# Mutating a nanobody against a SEC-C domain-containing protein

The target was a SEC-C domain-containing protein from Eubacteriales.

Target sequence: MNNFVDSIVEVDMSYFADWNKEIEQVTANGQSNQFVKDYYRLEQQAYDRILKSYPDVQLSGKFTDIQDKLGFAGESAIFLGFLEGINPCLTSELDLDSLGDDSVLDLQIDFAKLLYNMYDAKANWLYDLDSWQNVFSDAEHKEIAKKFRTDHIAVSNKIGRNDPCPCGSGKKYKACCGKN

Starting nanobody, numbered sequentially along the chain: QVQLVETGGGLVQPGGSLRLSCTASGLTLGDYAMRWVRQAPGKGLEWLSGIHPVFGSTTYADSVKGRFTISRDNAKNTLYLQMNSLQPDDTAVYFCAAAAFPFFGKGQGLGSMDYWGQGTQVTVSS

Folding the sequences together gives this model.
């Protein structure tokens, strides 16, 4: 018997696969639904809990214990969506496809990178949380926002005349939005 | 076919005001993260403002905060940008854009927008 067949039958879909499947269906339908509303509410709540616990952030242990601590009990697909968002800001990035109930997590957060990435994502429901004051002074918070703005001014200054137009018309910039 | 059409651009003196409109067809505007973006002559794209499809909260770039106001009328399927205290460096083509559900981990930059309007010219000069 081929062990490949046995592996497929015995392996559940990953929670990360479940998350991506849910997002694909929402995106394809183009409509707000309860899953999306639940995601944003639970995501905001989880970040608020993390920021309020600073500097004593304790996010090491069993997957299910961390999941419950952050308010994702019974919402493992949504929890993987949250983990996807924070993952680039962890000192040790997770293999999201491998995570399940038996996993051990050790979420060590780079908070400056987290705040920077929230600005990059235009995630004002996250970067405007009052609980950021537990982590950064107003001046430090403003400096991170300023760094993001400065970095993006330097990157976004150039559209070549022969580049695809940002309007999505399919025309070259000079023949579309770049006409004088 | 999804179409976003901006109107309300024109010539205005410094200190003046304009209101831009973006009317959507082929999508329900209230289901999308709607955004305003501009492009000054010879410059790159600058994100200006957005409205969250679920929270309804608004965000603004520092360059326009306090002067510009984004709003929407879901019944008319129309997005607005009220622009006050206009200055010559506000001269640009103004676009509305739509992005499906801006998830933190999925990238949120200008390149993630699914639909763009054709743009409307705003010129601020004496």
């Amino acid at each position: 018997m081929n062990n490949f067949v046995d592996s497929i039958v015995e392996v559940d879909m990953s929670y990360f696969a479940d998350w991506n499947k849910e997002i694909e269906q929402v995106t394809a339908n183009g409509q707000s639904n309860q899953f999306v509303k639940d995601y944003y509410r639970l995501e905001q709540q989880a970040y608020d809990r993390i920021l309020k616990s600073y500097p004593d952030v304790q996010l090491s242990g069993k997957f299910t214990d961390i999941q419950d601590k952050l308010g994702f009990a019974g919402e493992s697909a949504i929890f993987l969506g949250f983990l996807e968002g924070i993952n680039p800001c962890l000192t040790s990035e997770l293999d999201l496809d491998s995570l399940g109930d038996d996993s051990v997590l050790d979420l060590q957060i780079d908070f400056a990178k987290l705040l920077y990435n929230m600005y990059d994502a235009k995630a004002n429901w996250l970067y405007d949380l009052d609980s950021w004051q537990n982590v950064f002074s107003d001046a430090e918070h403003k400096e991170i926002a300023k760094k993001f703005r400065t970095d993006h001014i330097a990157v976004s200054n150039k559209i070549g005349r022969n580049d695809p137009c940002p309007c999505g018309s399919g025309k070259k910039y000079k023949a579309c939005c770049g006409k004088n | 076919q999804v179409q976003l059409v901006e109107t309300g651009g024109g010539l205005v003196q410094p200190g003046g005001s304009l209101r831009l409109s973006c009317t959507a067809s082929g999508l329900t505007l209230g289901d999308y993260a709607m955004r305003w973006v501009r492009q000054a002559p010879g410059k790159g794209l600058e994100w200006l403002s957005g409205i969250h499809p679920v929270f309804g909260s608004t965000t603004y770039a520092d360059s326009v905060k306090g002067r510009f106001t984004i709003s929407r009328d879901n019944a008319k399927n129309t997005l607005y940008l009220q622009m006050n205290s206009l200055q010559p460096d506000d001269t640009a083509v103004y676009f509305c854009a739509a992005a499906a559900f801006p998830f933190f981990g999925k990238g949120q930059g200008l390149g993630s927008m699914d639909y763009w309007g054709q743009g409307t010219q705003v010129t601020v000069s004496s």

All structures and binding changes here came from a computer model's predictions, not from measurements.

1. The predicted affinity of the F55E, F101Q and Q108Y variant decreased relative to the starting nanobody, the first template. Originally, Phe55 in the binder's CDR2 loop lay against target Tyr40 and Trp125, while in CDR3, Phe101 met target Val36 and Gln108 met target Ala121. The variant could not be placed reliably on the target, so its contacts were unknown. Replacing two phenylalanines with polar residues plausibly cost hydrophobic contact, but no single mutation could be blamed. The template was kept.

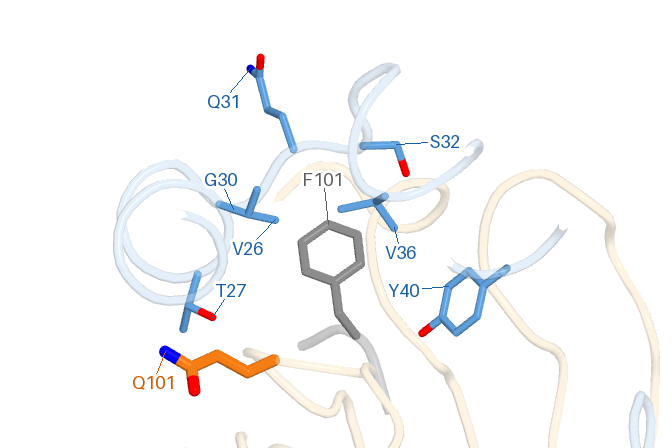
F101Q laid onto the starting design's pose near target Val26, Val36 and Tyr40, with the old side chain in gray, the new one in orange and target residues in blue. In every panel, a dashed line is a polar contact in that particular model; a bond that most other predictions lack is treated as absent in the text.

2. The takeaway for T58I, F103M and G109P was that predicted binding held steady. Methionine at binder position 103 kept the phenylalanine's contacts with target Trp19, Ile23 and Tyr39 and added Tyr40, suggesting that this hydrophobic patch did not require a ring. Binder residue 58 only grazed target Asn124 before and after, and Pro109 lost the glycine's faint contact with target Asp120. The nanobody shifted and picked up contacts elsewhere without a net benefit, so the template stayed.

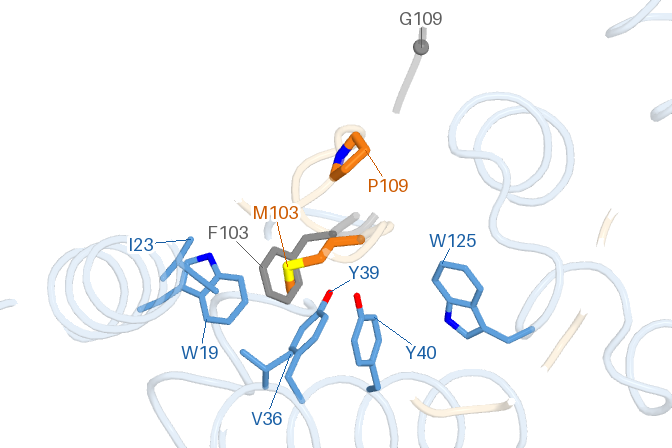
F103M and G109P, shown with target Trp19, Ile23, Tyr39 and Tyr40.

3. Computationally, the binder carrying F103L, F104I and G105N bound comparably to the template. Binder Phe104 had sat among target Tyr47, Gly85, Leu114, Asn117, Met118, Ala121 and Leu126, whereas the smaller isoleucine reached only Gly85, Met118 and Ala121. Binder Leu103 also let go of target Ile23. Meanwhile, binder Asn105 rested more fully on target Glu84 and Gly85 than glycine had, and binder Tyr32 met target Gly30. These gains may have offset the losses. None of the mutations was kept.

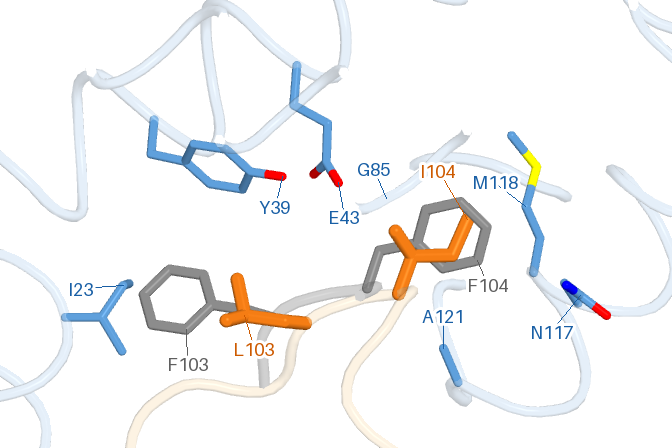
F104I and F103L, shown with target Ile23, Tyr39, Gly85, Met118 and Ala121.

4. The model said A100H left the interface about as strong as before. Ala100, in the binder's CDR3, had made no consistent contact. Histidine leaned on target Thr27 and hydrogen-bonded to its backbone, and in a shifted pose binder Asp31 formed hydrogen bonds with target Ser32. Polar groups give up bonds to water when they pair, which may explain why the additions brought no clear gain. The template was unchanged.

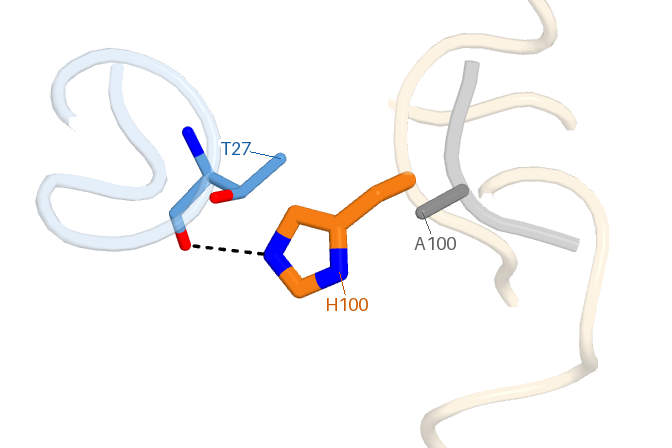
A100H beside target Thr27.

5. The A100V variant's predicted affinity for the target increased. Where alanine had lacked a steady partner, valine settled against target Val26 and Gly30, at the end of a helix and the start of a loop. Binder Tyr32 also gained contact with target Gly30 and Gln31, including a hydrogen bond to the Gln31 backbone. A compact, branched hydrophobic side chain seemed to fill this space better than either alanine or histidine. This variant became the template.

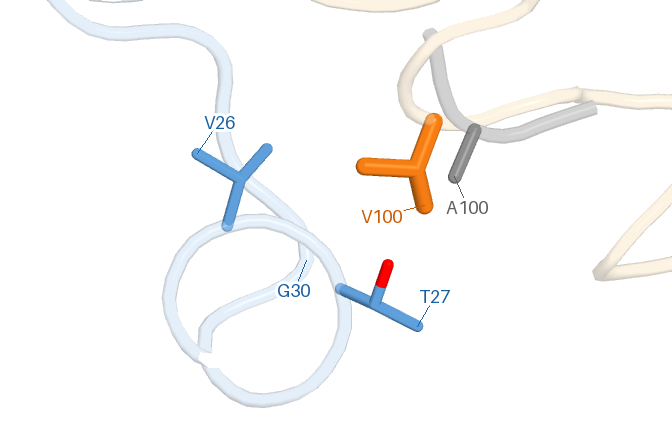
A100V with target Val26, Thr27 and Gly30.

6. For R35K with F103Y, the upshot was little change in modelled binding. Neither arginine nor lysine at binder position 35 engaged the target consistently. In this template, binder Phe103 touched target Trp19 and Tyr39. Tyrosine kept both, reached Ile23 and formed a hydrogen bond with Glu84, while binder Trp116 lost contact with target Pro164. Again, an added hydrogen bond came with no overall advantage, and the template was retained.

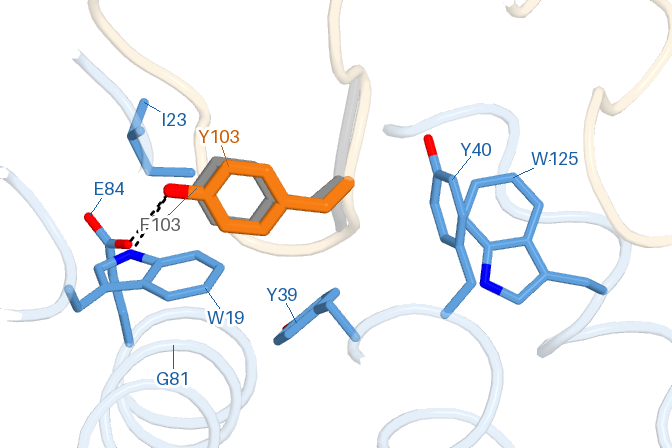
F103Y with target Trp19, Ile23, Tyr39 and Glu84.

7. In the computation, the binder carrying D31E and F103V bound more favorably than the template. The longer glutamate at binder position 31 rested against target Ser32, which aspartate had only brushed. Binder Val103 held on to target Trp19 and Tyr39 despite its smaller size, and binder Lys106 gained a hydrogen bond to target Asn20 and contact with Ile23. Less bulk at 103 may have let the lysine approach that helix, although neither mutation was tested alone. Both were carried forward.

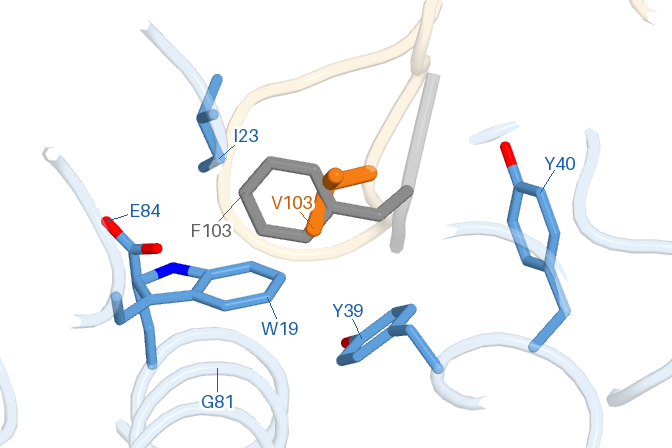
F103V with target Trp19, Ile23, Tyr39 and Tyr40.

8. According to the model, F101Y greatly weakened the interface. In the template, binder Phe101 was surrounded by target Trp19, Ile23, Val26, Phe35, Val36, Tyr39 and Tyr40. Tyrosine lost Trp19, Ile23, Phe35 and Tyr39, and instead hydrogen-bonded to target Ser32 and the backbone of Asn33. The likely reason was that this greasy pocket could not accommodate the added hydroxyl, so the ring moved toward polar partners. The template kept Phe101.

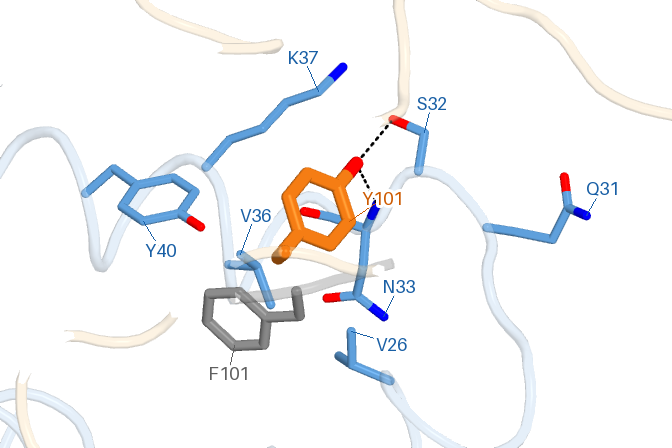
F101Y with target Val26, Ser32, Asn33, Val36 and Tyr40.

9. With F55Y, G105H and G111A, predicted affinity fell sharply. Binder Tyr55 retained the phenylalanine's contacts with target Tyr40, Gln44 and Trp125 and bonded to the Tyr40 backbone, but lost Arg41. Binder residue 105 remained marginal to the interface, and 111 stayed clear of it. Elsewhere, binder Pro102 and Lys106 lost their hydrogen bonds to target Tyr40 and Asn20, respectively, and binder Val103 parted from target Trp19. The new hydroxyl or the replacement of flexible glycines may have unsettled CDR3. The variant was set aside.

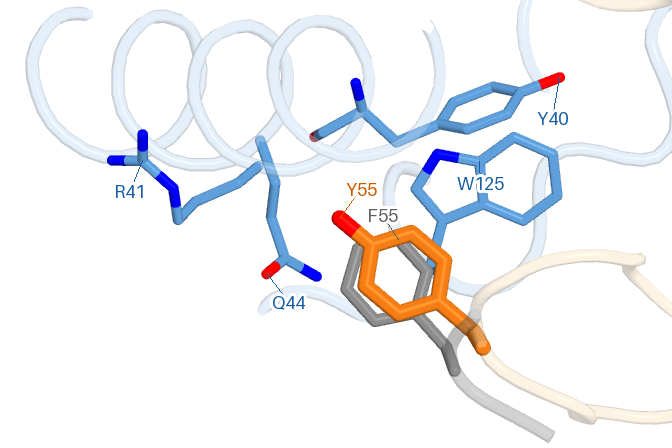
F55Y with target Tyr40, Arg41, Gln44 and Trp125.

10. The takeaway for E31D, A33F and K106R was that predicted binding improved. Binder Ala33, in CDR1, had lacked a stable contact, but phenylalanine reached the aromatic rings of target Tyr40 and Trp125. The restored binder Asp31 formed a salt bridge with target Lys37 and a backbone hydrogen bond to Ser32, which binder Tyr32 now engaged too. Binder Arg106 preserved lysine's interactions with target Asn20, Ile23 and Glu84, including the salt bridge to Glu84. The added aromatic contact and charge pairing were both plausible contributors, and all three mutations entered the template.

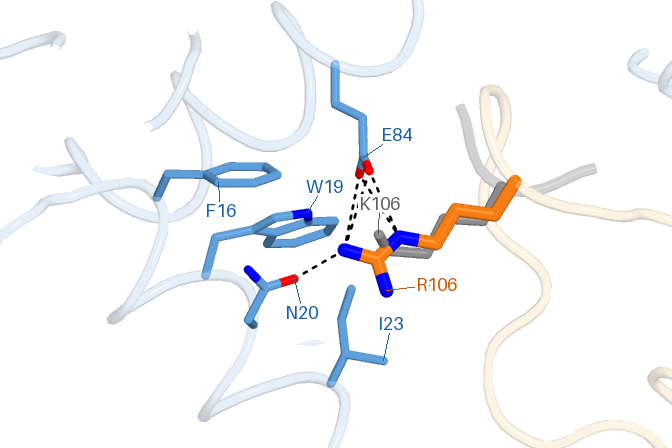
K106R with target Asn20, Ile23 and Glu84.

11. Computationally, the binder carrying H52L, L110V and G111W bound far less favorably than the template. Binder His52 had touched both target Tyr40 and Trp125, while leucine reached only Trp125. The pose moved, separating binder Val54 from Tyr40 and binder Phe55 from both target rings. Binder Val110 and Trp111 merely skimmed the surface. Disruption of the CDR2 contacts probably mattered, though it could not be assigned to one mutation. The template stood.

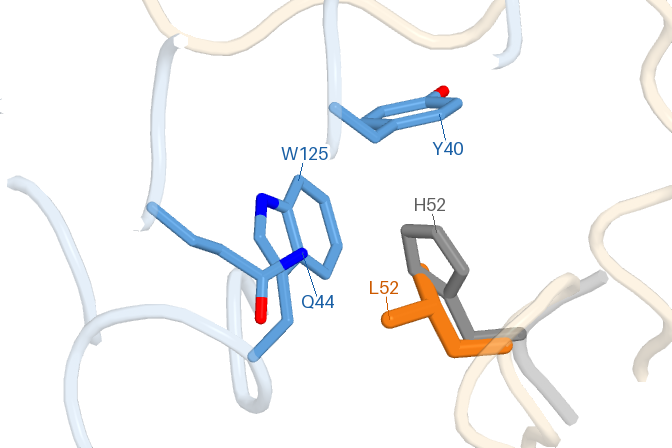
H52L with target Tyr40, Gln44 and Trp125.

12. The model said H52W alone severely weakened the interface. Like histidine, tryptophan contacted target Tyr40 and Trp125, but binder Phe33 lost Tyr40 and binder Phe55 lost both. The larger ring appeared to crowd out its neighbors. Together with the leucine variant, this suggested that histidine's small, flat ring suited a surface shared by several binder side chains. His52 stayed.

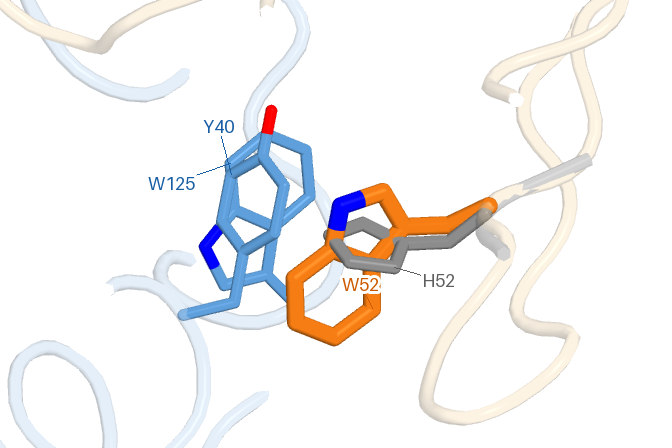
H52W with target Tyr40 and Trp125.

13. The V100A variant's computed affinity decreased. Binder Val100 had by now spanned target Val26, Thr27, Gly30, Gln31 and Ser32, and alanine kept only Gly30. Binder Tyr32 and Tyr115 also lost their hydrogen bonds to the target backbone at Ser32 and Gly30, respectively. The reversal supported the idea that valine both filled space and helped its neighbors engage this loop. Val100 remained in the template.

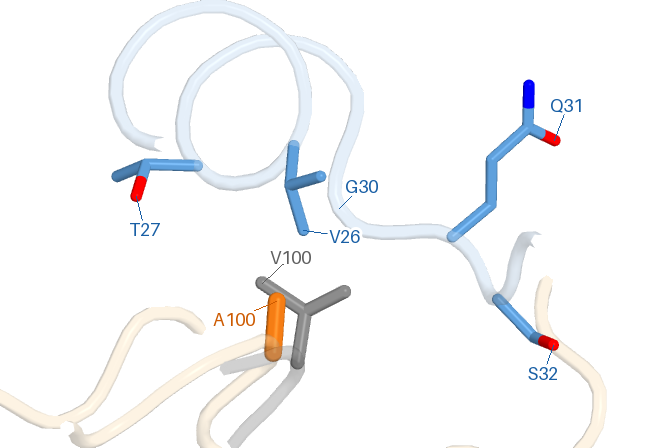
V100A with target Val26, Thr27, Gly30, Gln31 and Ser32.

14. For F33D, F104P and Q108A, the upshot was that predicted binding deteriorated badly. Aspartate at binder position 33 gave up the contacts with target Tyr40 and Trp125. Of the pocket that had held binder Phe104, proline touched only target Ala121, which binder residue 108 also contacted before and after. The pose shifted as well. Removing aromatic rings from separate hydrophobic patches was the likeliest cause, though their shares could not be separated. Nothing was carried forward.

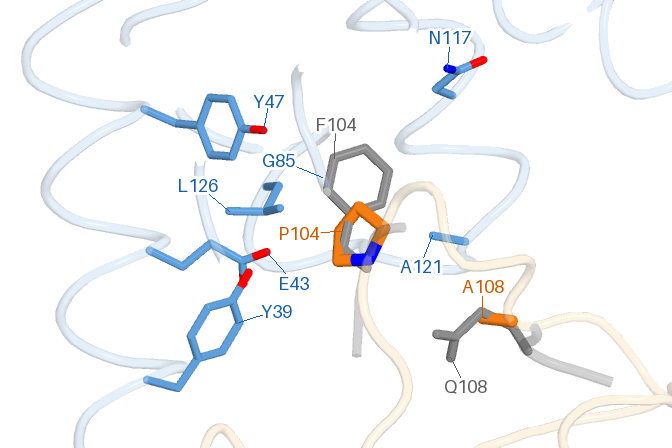
F104P and Q108A with target Tyr47, Gly85, Asn117, Ala121 and Leu126.

15. In the computation, the binder carrying G111A bound about as well as the template. Neither glycine nor alanine at this CDR3 position made a lasting contact with the target. That hinted that the large drop in variant 9 owed more to F55Y or G105H, although the template had changed in between. The mutation was not adopted.

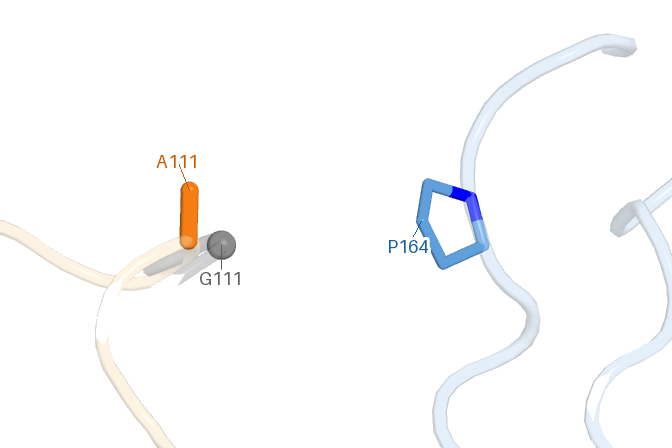
G111A shown with target Pro164.

The best design overall was variant 10, which had a confidently modelled interface and was predicted to bind far better than the starting nanobody. It carried A33F, A100V, F103V and K106R, with position 31 back at its original aspartate.

Final sequence: QVQLVETGGGLVQPGGSLRLSCTASGLTLGDYFMRWVRQAPGKGLEWLSGIHPVFGSTTYADSVKGRFTISRDNAKNTLYLQMNSLQPDDTAVYFCAAAVFPVFGRGQGLGSMDYWGQGTQVTVSS

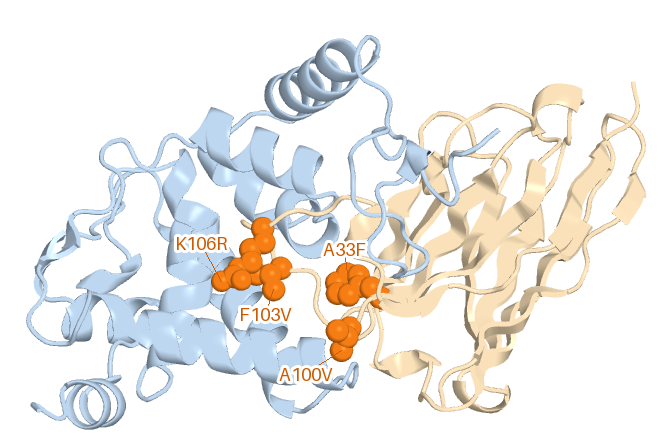
The final complex, with the target in pale blue, the binder in pale orange and the side chains that differ from the start as orange spheres.

Against this target, the predictions favored a CDR3 with well-fitted hydrophobic side chains. Binder Phe101 occupied the pocket around target Ile23, Phe35 and Tyr39, and Val100 covered the target's Val26 to Ser32 stretch. Single mutations supported both choices. Binder Phe104 filled the pocket around target Met118 and Leu126, though a variant with isoleucine there held level. Binder position 103 accepted several hydrophobic or aromatic residues, with valine in the best design, and either lysine or arginine at 106 paired with target Glu84.

Around target Tyr40 and Trp125, the predictions favored a cluster of rings, made up of binder Phe33, Phe55 and the compact His52. Salt bridges from binder Asp31 to target Lys37 and from framework Asp62 to target Arg149 accompanied this core. They argued against a hydroxyl at binder position 101, a bulky ring at 52 and alanine at 100, and, less directly, against polar replacements at 33 or 55, leucine at 52 and proline at 104. An extra hydrogen bond was not enough to improve predicted binding, and the favored variants added close contacts while leaving their neighbors' in place.